Researcher: The target is translation initiation factor IF-3 from the Microgenomates group: MHHRVRKKKATQKIYYQINHRISVPTMRVVDDQGHQLGVMSKEAALKLAIEENTDLVLVAQSAQPPVAKIIDFAKFKYQQQQKESSSRKSSRSVEIKEIMFTPFIAEGDFQNRIKRATEFLEGGDKVKLNVKFVGRQITHPEFGHQVLNKAIDQLKDLSTIERVPNLVGKILSAQLQPKHH

The starting minibinder is: SYFDTLPPEEQAEYLELFIEDLLESPKFKQLLEQVKNSEDSEDFEFNLLKTISYIKKVFEEFKEMVKEVMQ

The two are predicted to dock like this:
Amino acid sequence: MHHRVRKKKATQKIYYQINHRISVPTMRVVDDQGHQLGVMSKEAALKLAIEENTDLVLVAQSAQPPVAKIIDFAKFKYQQQQKESSSRKSSRSVEIKEIMFTPFIAEGDFQNRIKRATEFLEGGDKVKLNVKFVGRQITHPEFGHQVLNKAIDQLKDLSTIERVPNLVGKILSAQLQPKHH
Amino acid sequence: SYFDTLPPEEQAEYLELFIEDLLESPKFKQLLEQVKNSEDSEDFEFNLLKTISYIKKVFEEFKEMVKEVMQ
């Protein structure tokens, strides 16, 4: 399968103005969680997006004032896709969900993975927490243990340890099972 | 910061480990791809500033992690 084709699906489009392409000088800014950050200039809004290492997306141009959101544009497109289509799953089985960390994982990424693990545990699934060492990181496994222990501690109210932390090769793993409920 | 009090050779060792982790980061790879695919100079500068902001943030987090492990 060798497809290197720059094609756009021409049948549906909502074009969003992002970042410097935003055509309005002043806007109400909200964050990804819906918190209102106030009415500000485009320049100030762009500065906030840079500080959060993300994008500024104009979501309601016709509002008074126009509304923009501080959010990664790829994430925003995914969220809009989910709003336009929906489905429900009906079958249930207990699964083991794997979550991957690195020894120096950024705090934002760490919390996102904890959020996923929480959802899995609340859904009745077991969770395998993994820390993958690359290159020379294996010579300092204490950083991996710190990350794994932090994850276990943050999930302790939702889970019990089924398999204790164990390093095999370059992967440090533990397995959690959900508590009652 | 505690990290700044370490001998230079220890600082360099931990920095190498941090760089290895950063290069594997999906967020960092995404930011670099955005820089590469910038459509004009304003997009390029914006994407570069985002990337620099991210590196600065995670570097400060890395220094705190070294402190937490060493204490």
């Amino acid at each position: 399968m060798h497809h290197r084709v720059r094609k756009k699906k021409a049948t549906q489009k909502i074009y969003y103005q992002i970042n410097h392409r935003i055509s309005v000088p002043t806007m109400r800014v909200v964050d990804d969680q819906g918190h209102q950050l106030g009415v500000m200039s485009k320049e100030a809004a762009l500065k906030l997006a840079i500080e959060e290492n993300t994008d500024l997306v104009l979501v309601a141009q016709s509002a008074q004032p126009p509304v923009a959101k501080i959010i990664d544009f790829a994430k925003f497109k995914y969220q809009q896709q989910q709003k336009e289509s929906s489905s429900r799953k009906s079958s249930r089985s207990v699964e083991i969900k794997e979550i991957m960390f690195t020894p120096f994982i950024a705090e934002g990424d760490f919390q996102n993975r904890i959020k996923r693990a929480t959802e899995f545990l609340e859904g009745g699934d077991k969770v395998k927490l993994n820390v993958k060492f690359v290159g020379r990181q294996i010579t300092h496994p204490e950083f991996g243990h710190q990350v794994l222990n932090k994850a276990i501690d943050q999930l302790k109210d939702l889970s019990t340890i089924e398999r204790v932390p164990n390093l095999v090769g370059k992967i440090l793993s533990a397995q959690l099972q959900p508590k009652h409920h | 910061s505690y990290f700044d009090t370490l001998p230079p050779e220890e600082q360099a060792e931990y920095l190498e480990l941090f760089i290895e982790d950063l290069l594997e980061s999906p967020k960092f790879k995404q930011l670099l791809e955005q820089v590469k695919n910038s459509e004009d100079s304003e997009d390029f500068e914006f994407n570069l500033l985002k990337t620099i902001s991210y590196i600065k943030k995670v570097f400060e987090e890395f220094k705190e992690m070294v402190k937490e492990v060493m204490q």

Modeller: Every structure and effect here comes from a model's prediction of the interface, not from measurement.

Researcher: Binder L17, in helix 1, lies against target F104, R136, Q137 and H140. What does L17M do?

Modeller: Computed binding holds level, so the starting design remains the parent. Methionine keeps those contacts and the backbone hydrogen bond to target Q137, suggesting that either hydrophobic side chain fits.

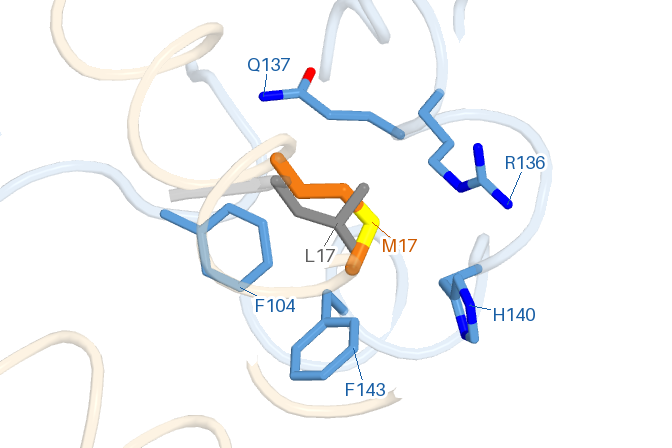
L17M beside target F104, R136, Q137, H140 and F143, with the old side chain gray, the new one orange and target residues blue. In every panel, a dashed line is a polar contact in that particular model; a bond that most other predictions lack is treated as absent in the text.

Researcher: What about E68H in helix 3, where the glutamate grazes target Q146?

Modeller: The calculation has no preference, and the parent stays. Histidine makes equally little contact, probably too little to matter.

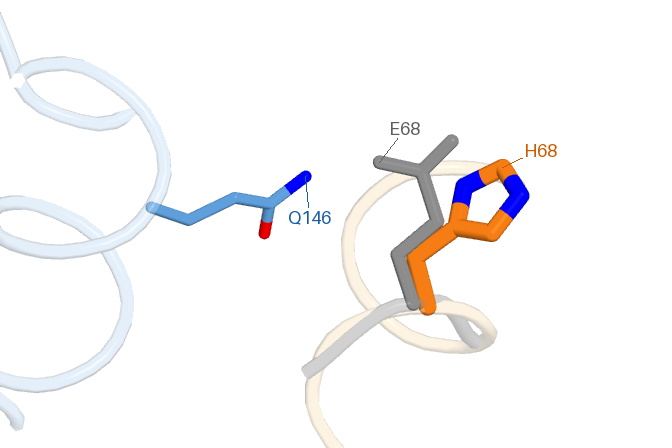
E68H beside target Q146.

Researcher: Binder S53, in helix 3, touches target I50 and hydrogen-bonds to its backbone. How does S53L fare?

Modeller: It is favored by the calculation and becomes the parent. Yet leucine finds no lasting target contact, and binder D21, Q30 and D40 each lose a polar interaction. The contacts don't explain the gain, though leucine's greater preference for helices may contribute.

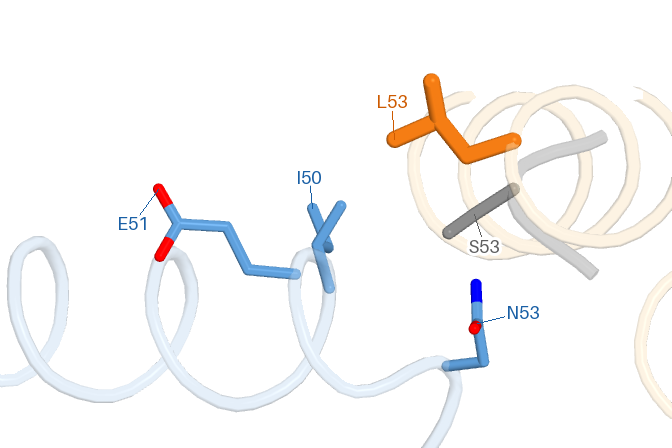
S53L near target I50, E51 and N53.

Researcher: In helix 1, binder D21 hydrogen-bonds to target T102, Q137 and the backbone of F104. Binder P26, in helix 2, brushes target R113. What happens with D21T+P26V?

Modeller: Computed binding goes down sharply, and the parent stands. The model cannot place this binder reliably. Losing the aspartate's hydrogen bonds is a plausible cause, but the swaps cannot be judged separately.

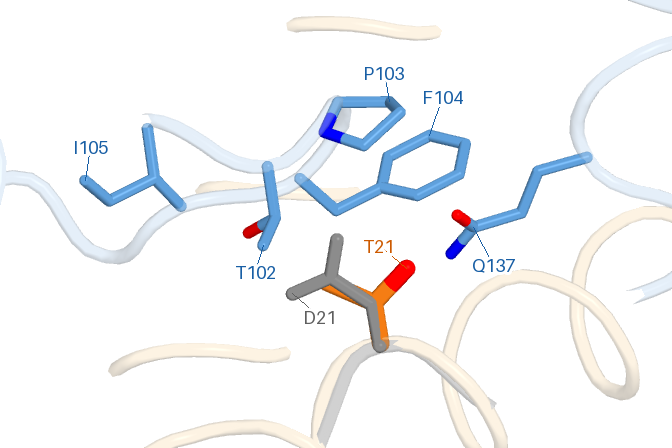
D21T, overlaid on the parent's pose, with target T102, P103, F104, I105 and Q137.

Researcher: And Y14M? That helix 1 tyrosine rests on target H140 and F143.

Modeller: Computed binding goes up, so the swap is carried forward. Methionine touches the same rings, perhaps fitting them better through its flexibility. Elsewhere, binder Q30 gains a hydrogen bond to target D72, and binder D43 a salt bridge to target R21.

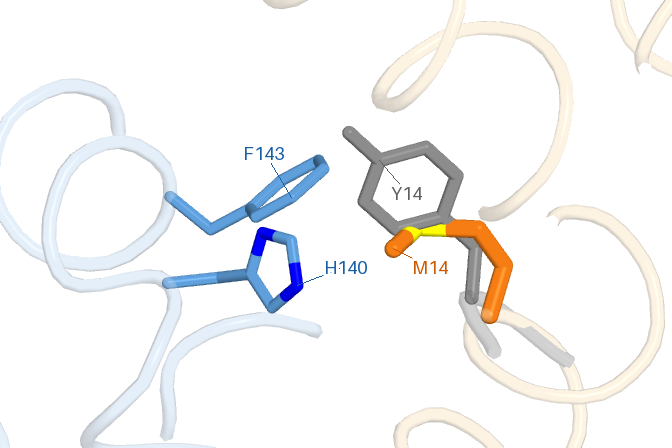
Y14M beside target H140 and F143.

Researcher: In helix 3, binder E60 has no stable target contact, while binder M65 touches target F104. What does E60P+M65Q give?

Modeller: The calculation favors this design, making it the parent. Glutamine still touches target F104, reaches F143, and hydrogen-bonds to Q146 and the backbone of P103. It may help by satisfying polar groups beside the rings. The proline makes no lasting contact and would ordinarily strain a helix, but neither swap's effect is isolated.

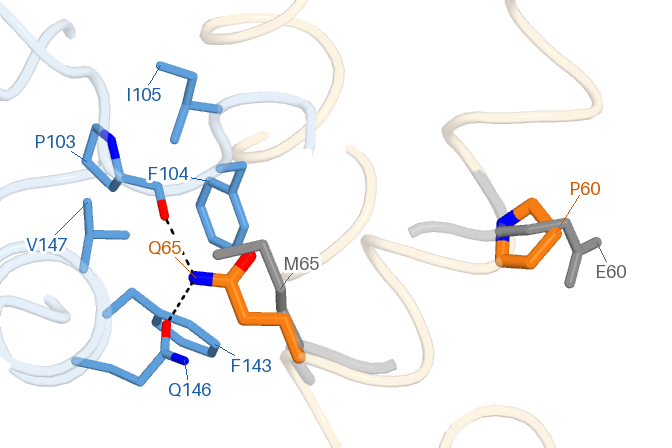
E60P+M65Q with target P103, F104, I105, F143, Q146 and V147.

Researcher: Binder K63, also in helix 3, has no regular partner on the target. What about K63I?

Modeller: It is strongly disfavored and is not kept. No dependable binding arrangement emerges. Target contacts don't explain this; the swap might affect the binder's own fold.

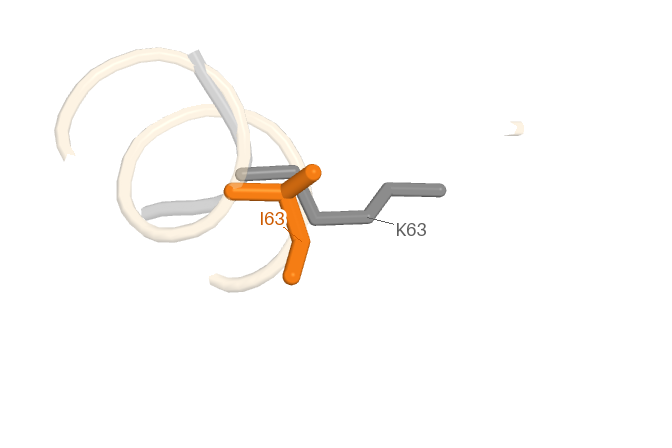
K63I, with no target residue close enough to draw.

Researcher: Binder E20, in helix 1, touches target G135 and hydrogen-bonds to the backbone of target R136. How does E20I+K63I compare with the parent?

Modeller: Computed binding falls steeply, so both swaps are dropped. Binder I20 lies against target V134 and Q137 without that hydrogen bond, and binder I63 has no lasting contact. Since K63I alone is strongly disfavored, the share due to E20I is unclear.

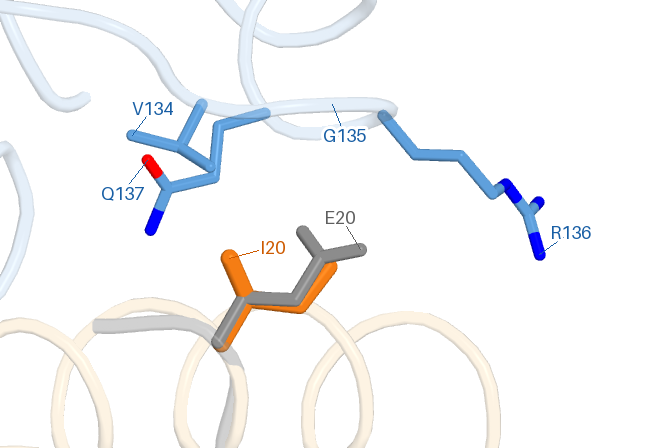
E20I beside target V134, G135, R136 and Q137.

Researcher: What does D4E do, in a binder loop with no persistent target contact?

Modeller: It leaves computed binding about where it is, and the parent stays. Glutamate keeps the charge and likewise finds no partner, which probably accounts for that.

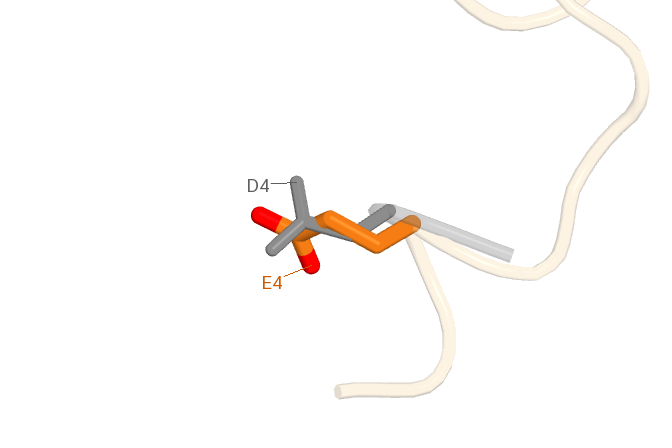
D4E, with no target residue near enough to show.

Researcher: Binder Q30, in helix 2, now only skims target D72. What about Q30Y?

Modeller: The design is neither favored nor disfavored, so glutamine stays. Tyrosine rests on target D72 and A74 and hydrogen-bonds to D55 and the backbone of F73, while binder F46 picks up target H20. Added contacts evidently need not raise computed binding.

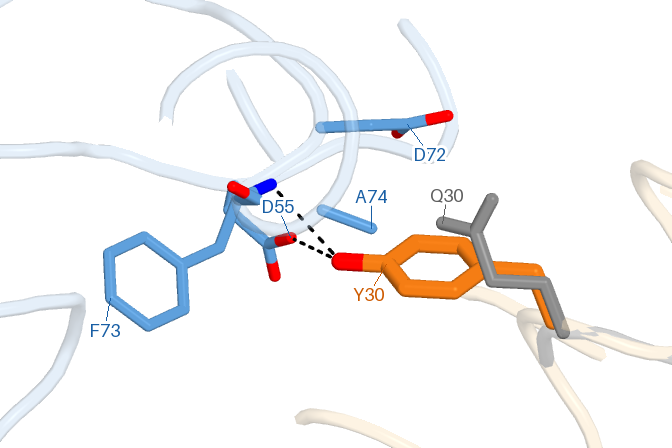
Q30Y with target D55, D72, F73 and A74.

Researcher: And F18R? That helix 1 phenylalanine makes glancing contact with target F104.

Modeller: The calculation heavily disfavors it, leaving the parent in place. The binder's position becomes uncertain. The phenylalanine may support packing between the binder's helices, where a charge would fit poorly.

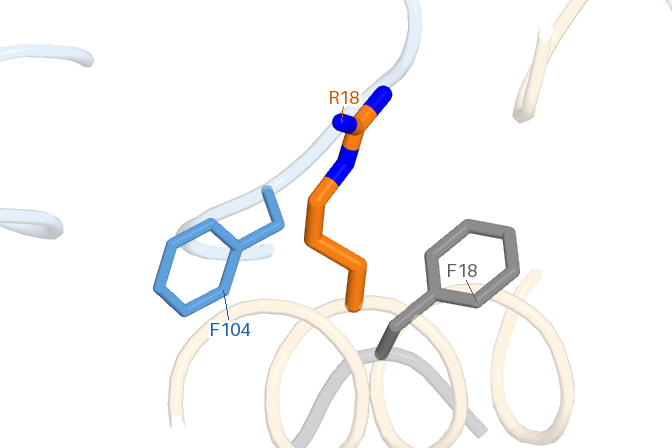
F18R near target F104.

Researcher: Binder L17 still meets target F104, R136, Q137 and H140, and binder Q65 meets target P103, F104, F143 and Q146. What comes of L17E+Q65R?

Modeller: Computed binding goes far down, and neither swap is kept. The model settles on no reliable complex. Both swaps put charge beside target F104, where shedding water could be costly, but either or both could be responsible.

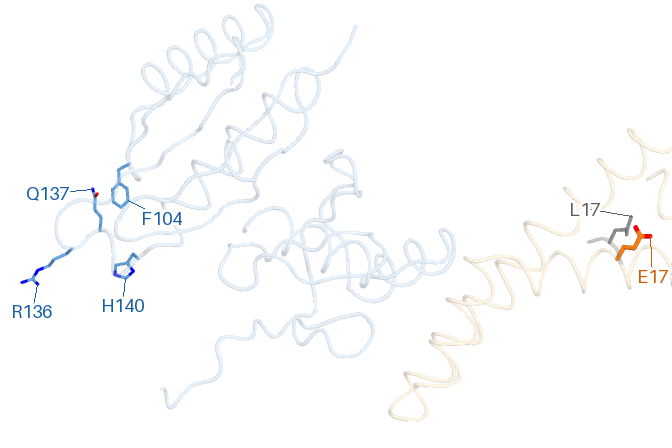
L17E with target F104, R136, Q137 and H140.

Researcher: Near the end of helix 3, binder V69 sits against target E142, F143 and Q146. How does V69A do?

Modeller: It is disfavored by a wide margin, so valine stays. Alanine still touches target F143, and the binder's backbone hydrogen-bonds to target Q146. However, binder Q65 loses its side-chain hydrogen bonds and its contact with target F143. Valine's bulk probably helps seat this end of the helix.

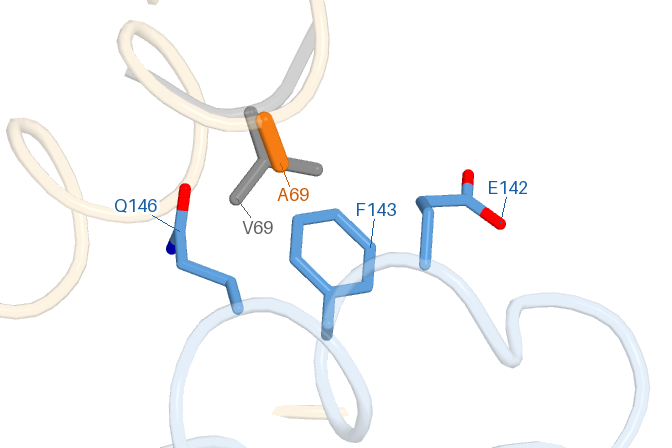
V69A beside target E142, F143 and Q146.

Researcher: What about E20T, replacing the glutamate that meets target G135 and the R136 backbone?

Modeller: Computed binding goes down, and the parent is retained. Like isoleucine, threonine touches target V134 and Q137 but lacks the hydrogen bond to R136. Binder V58 also loses contact with target A106. This position seems to need glutamate's reach and its ability to accept a hydrogen bond.

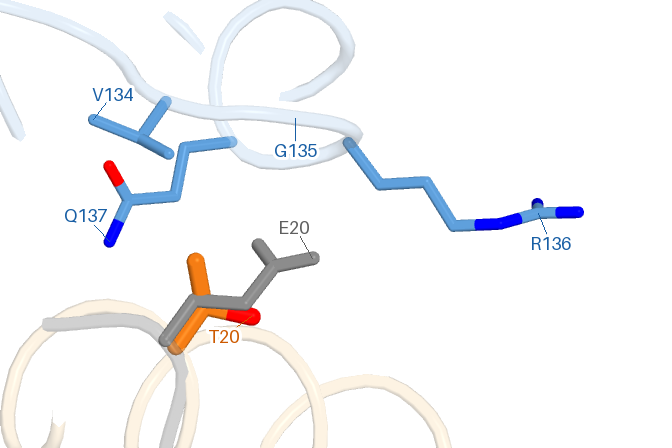
E20T with target V134, G135, R136 and Q137.

Researcher: Binder V66, in helix 3, leans on target F143. What does V66A do?

Modeller: The calculation strongly disfavors it, and it is set aside. No trustworthy placement results. Trimming valine probably leaves a gap in the hydrophobic packing around target F143.

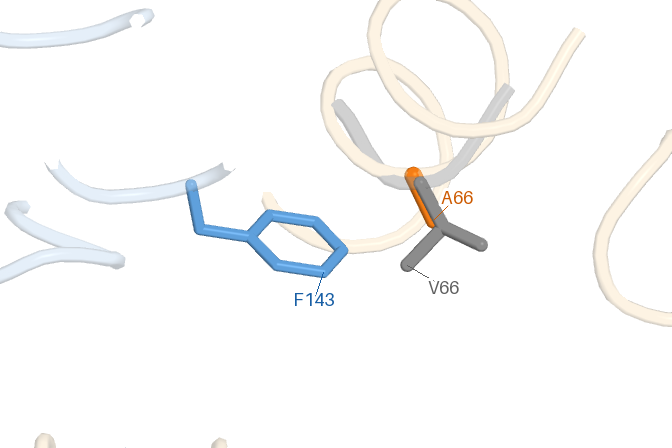
V66A beside target F143.

Researcher: Which design is best overall?

Modeller: The one carrying Y14M+S53L+E60P+M65Q, with a confidently predicted interface and computed binding far above the start: SYFDTLPPEEQAEMLELFIEDLLESPKFKQLLEQVKNSEDSEDFEFNLLKTILYIKKVFPEFKEQVKEVMQ

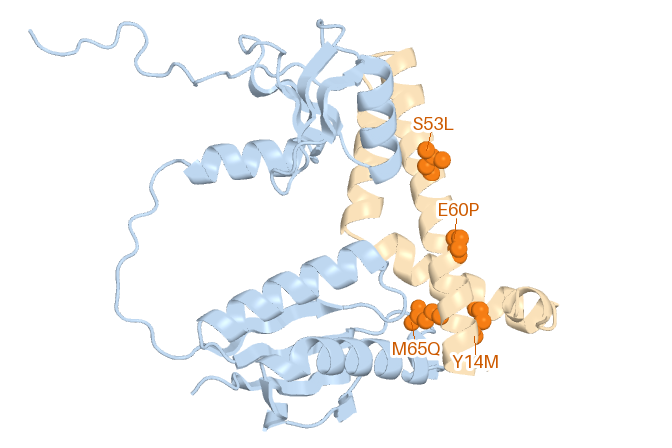
The final complex, with the target pale blue, the binder pale orange and side chains that differ from the start as orange spheres.

Researcher: What does this target want from a binder?

Modeller: The predictions favor hydrophobic cover over target F104, H140 and F143. On the binder, that means methionine at 14, leucine or methionine at 17, and valine rather than alanine at 66 and 69.

Around that patch, they favor side chains that hydrogen-bond to the target's backbone: binder E20 and probably D21 and Q65, though the evidence for those two comes from paired swaps. A second patch sets binder F46 and L49 against target I50, with salt bridges from binder E39 and D43 to target R21 and from binder K50 to target D55, but no swap tests those residues.

The predictions also favor binder L53, F18 and K63, despite their scant target contact. They argue against shrinking the valines, putting short branched residues at 20 or isoleucine at 63, and, more tentatively, adding charge beside target F104.